An aspartate on a surface loop lies at the heart of this site, with the loop's backbone open to hydrogen bonding on either side of it. It belongs to the target, a bacterial Nudix hydrolase domain-containing protein, and the binder is an antibody Fv. Every structure and effect described here is a prediction, with no binding measurement behind it.

Target sequence: MYTYKYPRPALTVDCAVFCKLDSKLYVLLIQRANAPFQDSWAFPGGFVDMDEDIEVAAYRELKEETGFVGFGLKQFKTYGAVNRDPRGRTVSVVYTGTIVSNELPIVKGDDDAKQAKWIDLEKIPDLAFDHDQIMADILKQL

Starting design: VH: QVQLVQSGAEVKKPGASVKVSCKAFGYGVTKPRVHWVRQAPGQGLEWVGWINELLGLTNYAQKFQGRVTMTRDTSISTAYMELSRLRSDDTAVYYCARRNKINERVFIWGQGTMVTVSS VL: DIQMTQSPSSVSASVGDRVTIACRASESINNYLNWYQQRPGKAPQLLIYAASTLQSGVPSRFSGSGSGTDFTLTINSLQPEDFATYYCQQHDDQQLTFGGGTKLEIK

Modelled complex:
Amino acid sequence: MYTYKYPRPALTVDCAVFCKLDSKLYVLLIQRANAPFQDSWAFPGGFVDMDEDIEVAAYRELKEETGFVGFGLKQFKTYGAVNRDPRGRTVSVVYTGTIVSNELPIVKGDDDAKQAKWIDLEKIPDLAFDHDQIMADILKQL
Amino acid sequence: QVQLVQSGAEVKKPGASVKVSCKAFGYGVTKPRVHWVRQAPGQGLEWVGWINELLGLTNYAQKFQGRVTMTRDTSISTAYMELSRLRSDDTAVYYCARRNKINERVFIWGQGTMVTVSS
Amino acid sequence: DIQMTQSPSSVSASVGDRVTIACRASESINNYLNWYQQRPGKAPQLLIYAASTLQSGVPSRFSGSGSGTDFTLTINSLQPEDFATYYCQQHDDQQLTFGGGTKLEIK
């Protein structure tokens, strides 16, 4: 437990991981198990631990929530709109990466994720939090 | 408060096309997917398809493939549904619907647009 | 594609009666089920979301139950203003699929 003299925003990471397969693009999403946005789809991610580098947290959350062991993640952009997370004042550092494969890697939900799936971008669901905007921003640069 | 306002009623002849608009009022309170649903007189509700307003991606019900085109203009927060080669059985009220941003189980509906196809 | 079967297609009941409407999905939709009331000439109005949660402003005489494939809307102590058509709606598969509707006639 940590006590602070001054209020401060929480820090999270979110991982936007893509897979190119047979001229289609897939994104790795998890279905949230808990409120807020229970049962909604989202990028895998979570809170950064106090003794943990931000990039380490991105790889850790990706593996914990999806079983996917990624590499080559690059920091994309920081999202800090005041009301983006109904749990409280939260800033998220988004990491992104794209793999090319002849088959979709096996993924599995765990802890806070009911399921993890590679979703065809042509059939993408509405996303939790501000993740729809994050997706649109990333896709403009691909 | 979020409100979806649709364009006015249309009367068309068979073979024509119709374009219905759906404008969102109320800042930042809905998800980007806009669903279109129709209801023929005395009949149930039938899903036509959706457009993702941010990405421009679409998904149409098989029944409407080849006849429906959905577009959007993000600068005025407006989605469009165009149905071509109209038939008399396309006579219906056409609704747009969007998910609430916070409670994604809740849909917000437009008031409906009556499209009448008659010879 | 998920099919929704709703029954009965119509029901005639008196003020004060209890009415039950059933909705069945062709495969599990968990609790991604909404119930709507539609009065003539109006857009559908949300009554219940997540199978059992009342929308704000909906009278407590309305209740929903079920999960998976079998769902029920119950109206206790029917009122004259409840004359309308009722629809179930699933939204589990990125589409919206509706039941065929139940016309409730007050007699």

Numbering is sequential along each chain and follows no antibody scheme. Binder residues are marked heavy-chain or light-chain, and unmarked residues are the target's. That aspartate is D126, met at the start by heavy-chain K31, heavy-chain R33 and heavy-chain R99. To one side, CDR-H2 lies against the helix carrying D132 and A136. To the other, CDR-H3 reaches F37, D39 and S40.

The first variant is heavy-chain R33D, in CDR-H1. The arginine hydrogen-bonds to the I124 backbone, rests against P125 and makes a backbone hydrogen bond with D126. Predicted binding is reduced. The aspartate variant has no reliable pose, but a short acid probably cannot reach I124 and may be repelled by D126.

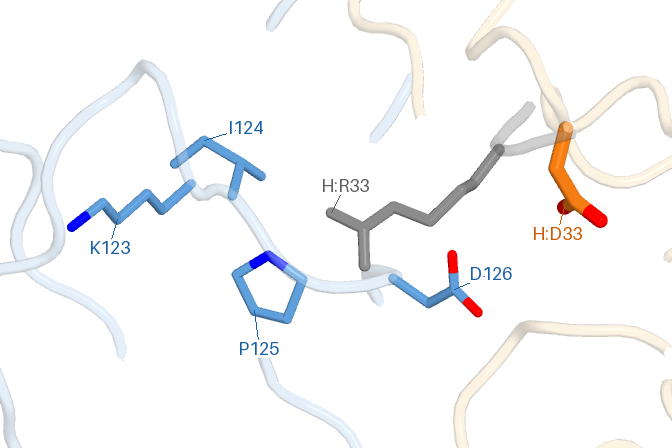
Heavy-chain R33D beside K123, I124, P125 and D126, with the old side chain gray, the new one orange and target residues blue. Here and below, any dashes link polar atoms that lie close in one sampled model; some don't hold up in repeat predictions, and the text doesn't count them.

In CDR-H3, heavy-chain E104V replaces a glutamate that leans on F37 and hydrogen-bonds to S40. This improves predicted binding, and the variant becomes the best design so far. The valine sits against D39 and S40, while light-chain Q94 moves from P125 to K123 and heavy-chain R33 lets go of P125. Removing a negative charge beside D39 is a plausible source of the gain.

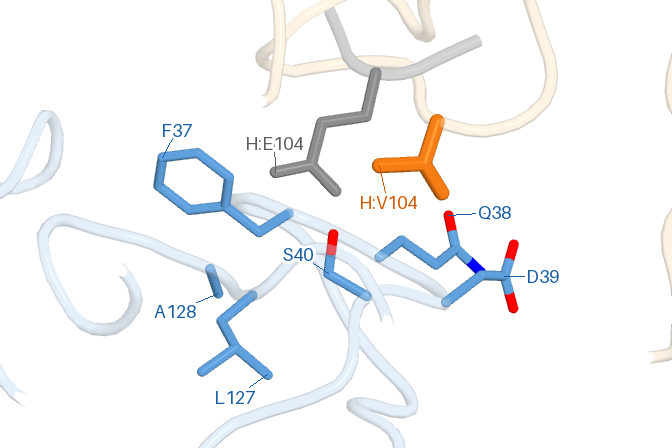
Heavy-chain E104V with F37, Q38, D39 and S40.

Heavy-chain L54I changes a CDR-H2 leucine lying against the helix at D132 and A136. Predicted binding is greatly reduced, and the binder cannot be placed with confidence. Isoleucine is equally large and hydrophobic but branches closer to the backbone, so the position seems sensitive to shape.

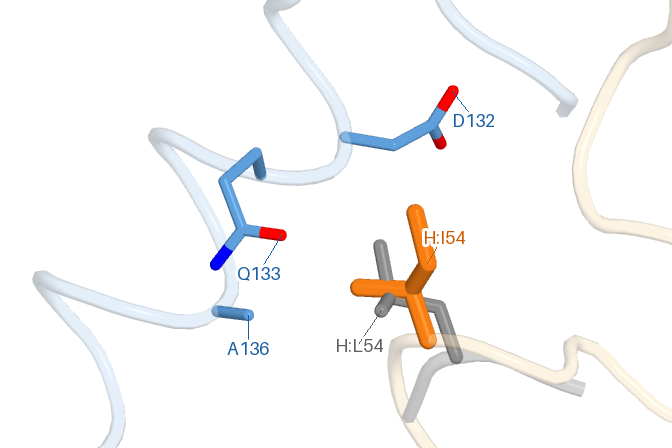
Heavy-chain L54I with D132, Q133 and A136.

Also in CDR-H2, heavy-chain W50P replaces a tryptophan in contact with K123. The result is reduced predicted binding, with no dependable pose. Proline removes a broad aromatic surface and a backbone NH, so it may cost both the contact and some of the local fold.

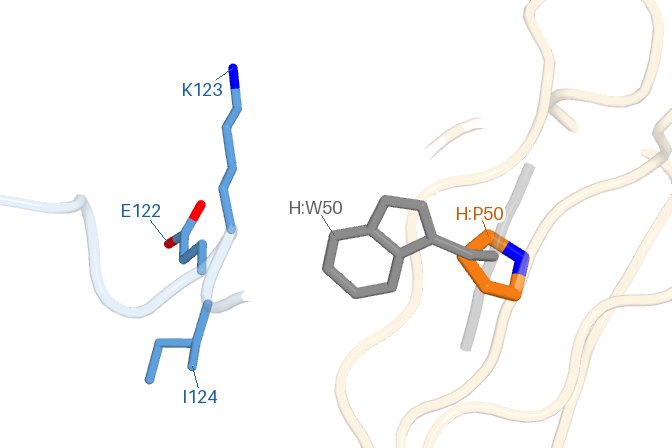
Heavy-chain W50P near E122, K123 and I124.

Heavy-chain R99K exchanges a CDR-H3 arginine that only grazes D126 in the best design so far. Predicted binding is essentially unchanged, and the arginine stays. Lysine makes the same glancing contact, which suggests that either positive side chain serves.

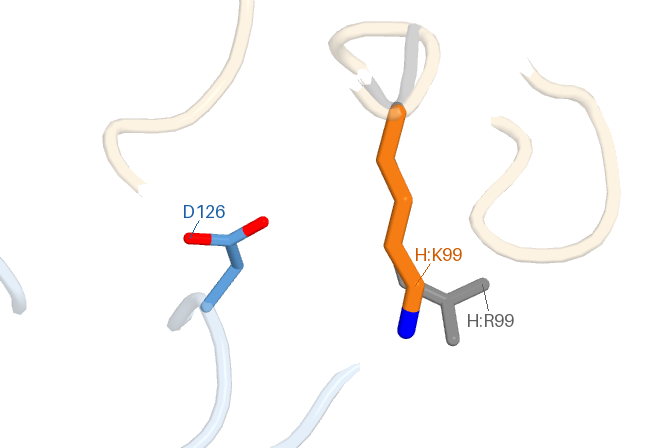
Heavy-chain R99K with D126.

Back in CDR-H1, heavy-chain T30N replaces a threonine with no consistent hold on the target. Predicted binding is greatly improved, and the swap is carried forward with heavy-chain E104V. The asparagine meets the F37 ring and hydrogen-bonds to the backbone of L127 and F129. Heavy-chain K31 gives up its contact with L127, and light-chain Q94 its hydrogen bond to the K123 backbone. The gain probably comes from an idle position now engaging the patch where F37 adjoins the central loop.

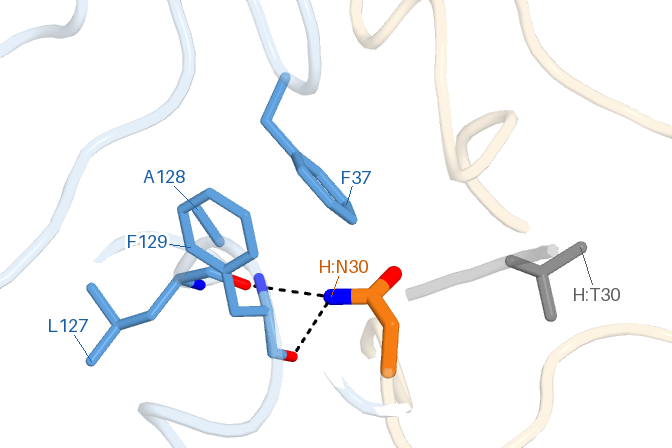
Heavy-chain T30N with F37, L127, A128 and F129, the old binder laid onto the new pose.

Heavy-chain P32V takes out a proline in the same CDR that rests against D126. Predicted binding is sharply reduced. No trustworthy pose emerges, but the proline ring may hold CDR-H1 in a shape that presents its neighbours to the target, a restraint valine would not supply.

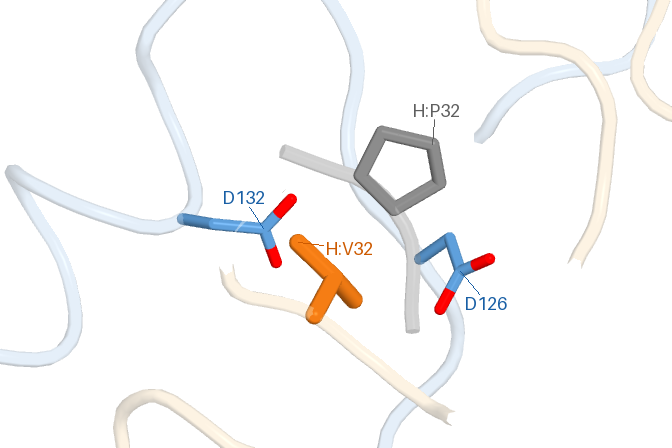
Heavy-chain P32V with D126 and D132.

The swap heavy-chain R105N removes a CDR-H3 arginine that forms a salt bridge with D39. It leaves predicted binding about the same and is not kept. Asparagine only brushes D39, so the salt bridge apparently adds little, as often happens when charged groups must shed water to pair.

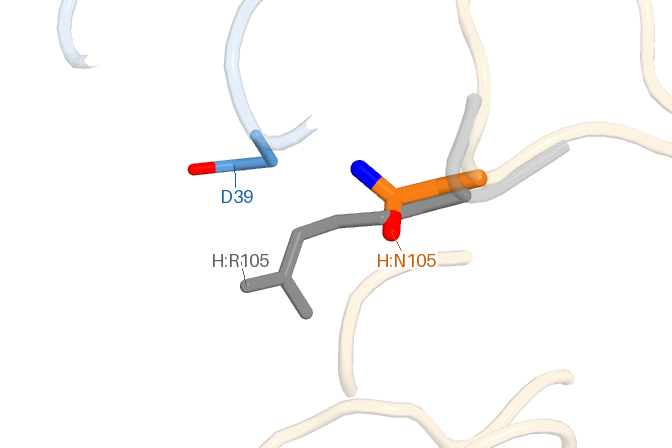
Heavy-chain R105N with D39.

Heavy-chain R105H replaces that same arginine and its salt bridge to D39. Predicted binding is improved, and the histidine joins the best design so far. It makes a hydrogen bond to D39. The ring may reach the carboxylate better than asparagine does, while losing less freedom of motion on binding than arginine.

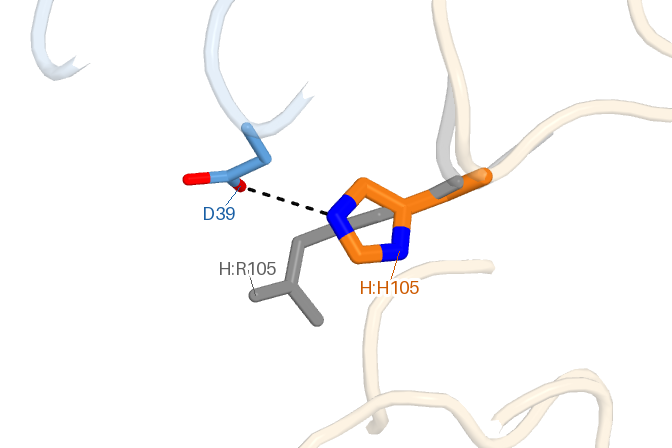
Heavy-chain R105H beside D39.

In CDR-H1, heavy-chain V29W enlarges a valine that touches R84 and D130. There is no appreciable change in predicted binding, so valine remains. Tryptophan keeps only the D130 contact. Heavy-chain N30 loses F37 and its bonds to the L127 and F129 backbone, while heavy-chain K31 takes over those bonds and touches D126. That exchange may offset the losses.

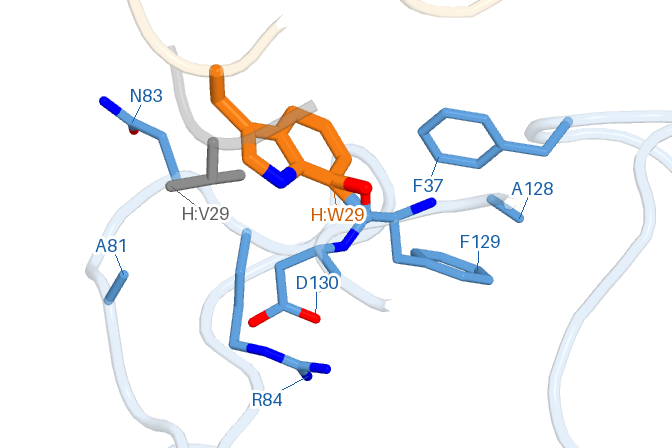
Heavy-chain V29W with F37, R84, F129, D130 and nearby residues.

Heavy-chain I102V trims a CDR-H3 isoleucine lying against F37. Predicted binding holds about level, and isoleucine is retained. Valine still reaches the ring, so the extra carbon appears dispensable.

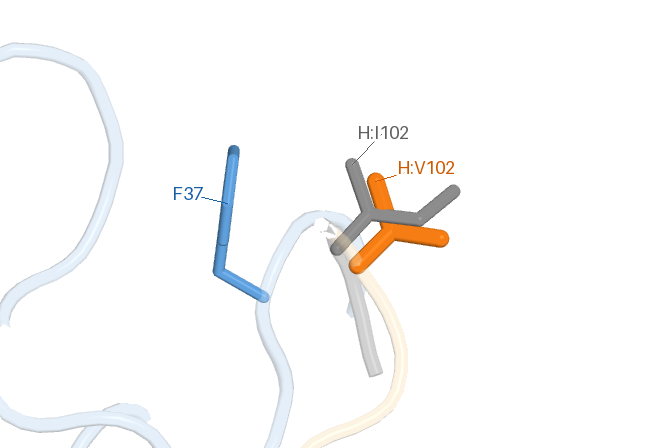
Heavy-chain I102V with F37.

With heavy-chain N30Y, a tyrosine replaces the asparagine that contacts F37 and bonds to the L127 and F129 backbone. Predicted binding is effectively unchanged, and asparagine stays. Tyrosine keeps the F37 contact without those hydrogen bonds, and heavy-chain H105 settles against D39. Contact with F37 may be what counts most here, or aromatic packing may make up for the missing bonds.

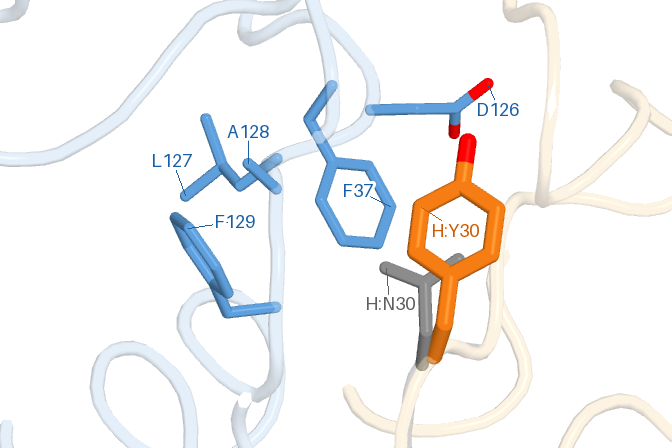
Heavy-chain N30Y with F37 and the loop from D126 to F129.

Next door, heavy-chain K31S shortens a lysine that only skims D132. The swap reduces predicted binding. Serine makes faint contact with D126, heavy-chain P32 gains D132, and heavy-chain K101 bonds to the F129 backbone and pairs with D132. Meanwhile heavy-chain V29 leaves R84 and D130, and heavy-chain N30 leaves F37. The lysine seems to matter indirectly, through the way CDR-H1 is seated.

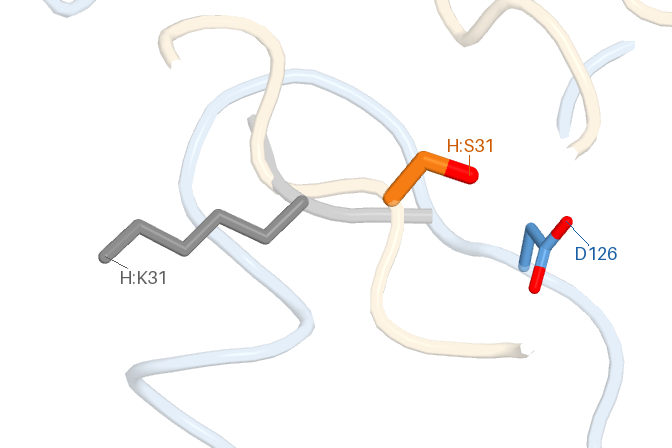
Heavy-chain K31S with D126.

Heavy-chain G56D adds a side chain at a CDR-H2 glycine with no lasting target contact. Predicted binding is reduced. The aspartate also stays clear of the target, so its own contacts explain nothing. Farther off, heavy-chain V29 loses R84 and D130 and heavy-chain N30 loses F37, as heavy-chain K31 moves onto D126 and the L127 and F129 backbone. Perhaps the turn needs glycine's flexibility, or the acidic site disfavors more negative charge.

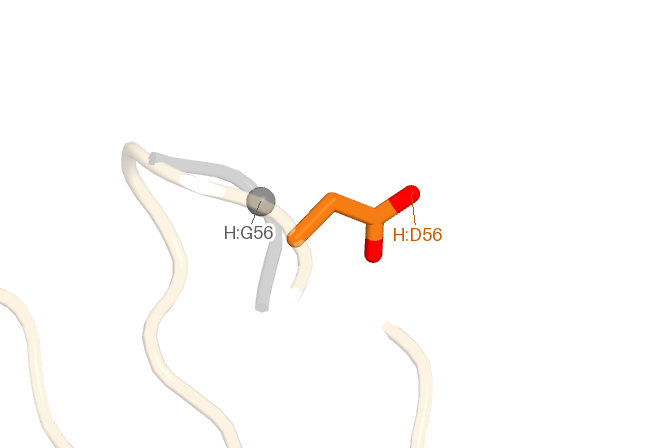
Heavy-chain G56D, with no target residue close enough to be drawn.

Heavy-chain L54Y puts an aromatic ring in place of the leucine, which now lies against D132 and Q133. A large reduction in predicted binding follows. Tyrosine touches the same residues, but CDR-H1 rearranges its contacts as it does with heavy-chain G56D. Taken with the isoleucine variant, this suggests a close fit that accepts neither different branching nor added bulk.

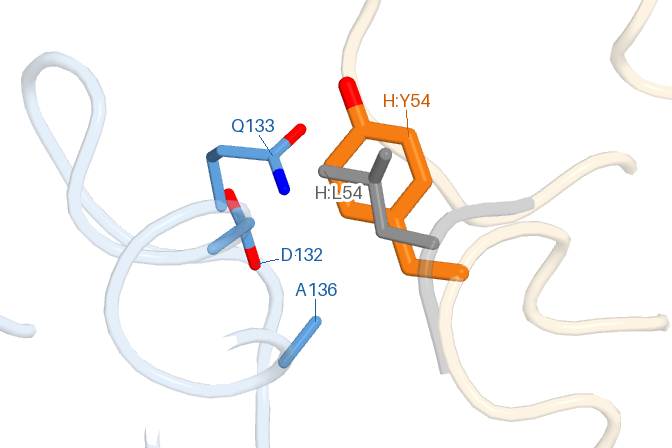
Heavy-chain L54Y with D132, Q133 and A136.

In heavy-chain N30D, an acid replaces the amide that meets F37 and the L127 and F129 backbone. Predicted binding comes out reduced. Aspartate finds no stable contact, heavy-chain V29 loses R84 and D130, and heavy-chain P32 loses D126, though heavy-chain K31 picks up D126 and the backbone bonds. Since neutral asparagine and tyrosine both serve, the likely trouble is negative charge near D126 and D130.

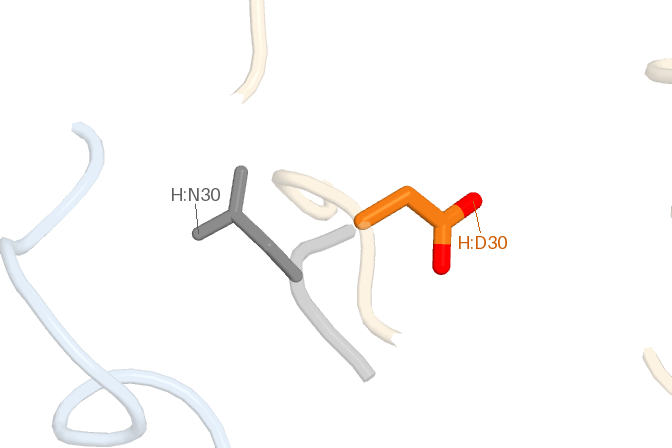
Heavy-chain N30D, the old binder laid onto the new pose, with no target residue near enough to be drawn.

Heavy-chain R33Y replaces the arginine that now bonds to the I124 backbone, lies along P125 and D126, and holds D126 through a backbone hydrogen bond and a salt bridge. Predicted binding is greatly reduced. Tyrosine still bonds to the I124 backbone and touches I124, P125 and D126, but the polar links to D126 are gone and the pose shifts. Heavy-chain K31 gains L127 and D132, and heavy-chain P32 gains D132, while heavy-chain V29 loses R84 and D130 and heavy-chain N30 loses F37. As with the aspartate variant, the position appears to need arginine's combination of reach and positive charge.

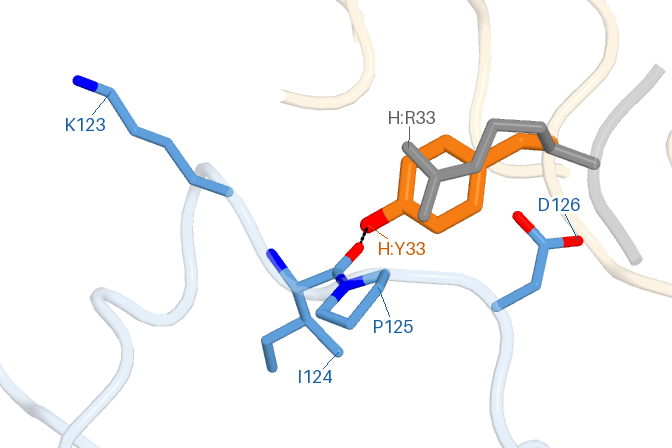
Heavy-chain R33Y with K123, I124, P125 and D126.

The best design overall combines the heavy-chain swaps T30N, E104V and R105H. Its predicted binding is greatly improved over the start, and its interface is modelled with confidence.

Final design: VH: QVQLVQSGAEVKKPGASVKVSCKAFGYGVNKPRVHWVRQAPGQGLEWVGWINELLGLTNYAQKFQGRVTMTRDTSISTAYMELSRLRSDDTAVYYCARRNKINVHVFIWGQGTMVTVSS VL: DIQMTQSPSSVSASVGDRVTIACRASESINNYLNWYQQRPGKAPQLLIYAASTLQSGVPSRFSGSGSGTDFTLTINSLQPEDFATYYCQQHDDQQLTFGGGTKLEIK

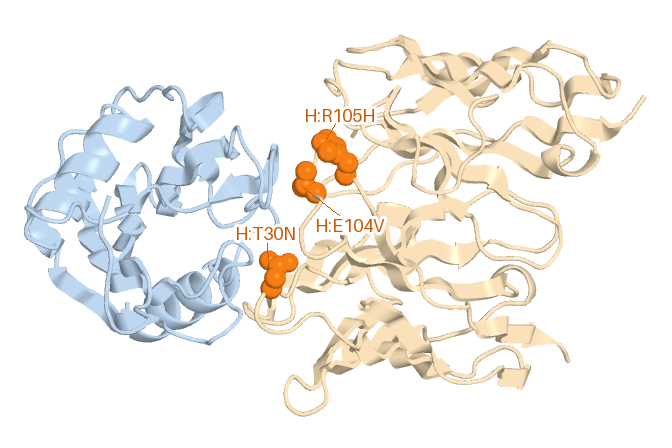
The whole final complex, with the target pale blue, the binder pale orange and the side chains that differ from the start as orange spheres.

The predictions favor a binder that grips the loop from I124 to D130, chiefly through CDR-H1. That means arginine at heavy-chain 33 to pair with D126, proline at heavy-chain 32, and a neutral residue that reaches F37 at heavy-chain 30, either asparagine or tyrosine. Lysine is preferred to serine at heavy-chain 31, while heavy-chain 29 takes valine or tryptophan. Against the helix, the favored arrangement has leucine at heavy-chain 54, with heavy-chain L55 covering M135 and A136 and glycine following at heavy-chain 56.

CDR-H3 is more forgiving. The predictions accept arginine or lysine at heavy-chain 99 and isoleucine or valine at heavy-chain 102. Beside D39 they prefer a small nonpolar valine at heavy-chain 104 and a hydrogen-bonding histidine at heavy-chain 105. Light-chain Y32 and light-chain Q94 add contacts at Q31 and P125, though no variant tests them. On this acidic surface the predictions argue against acidic side chains at heavy-chain 30, 33, 56 and 104. They also disfavor tyrosine at heavy-chain 33, proline in place of heavy-chain W50, and changes of shape at heavy-chain 32 and 54, even ones that look conservative.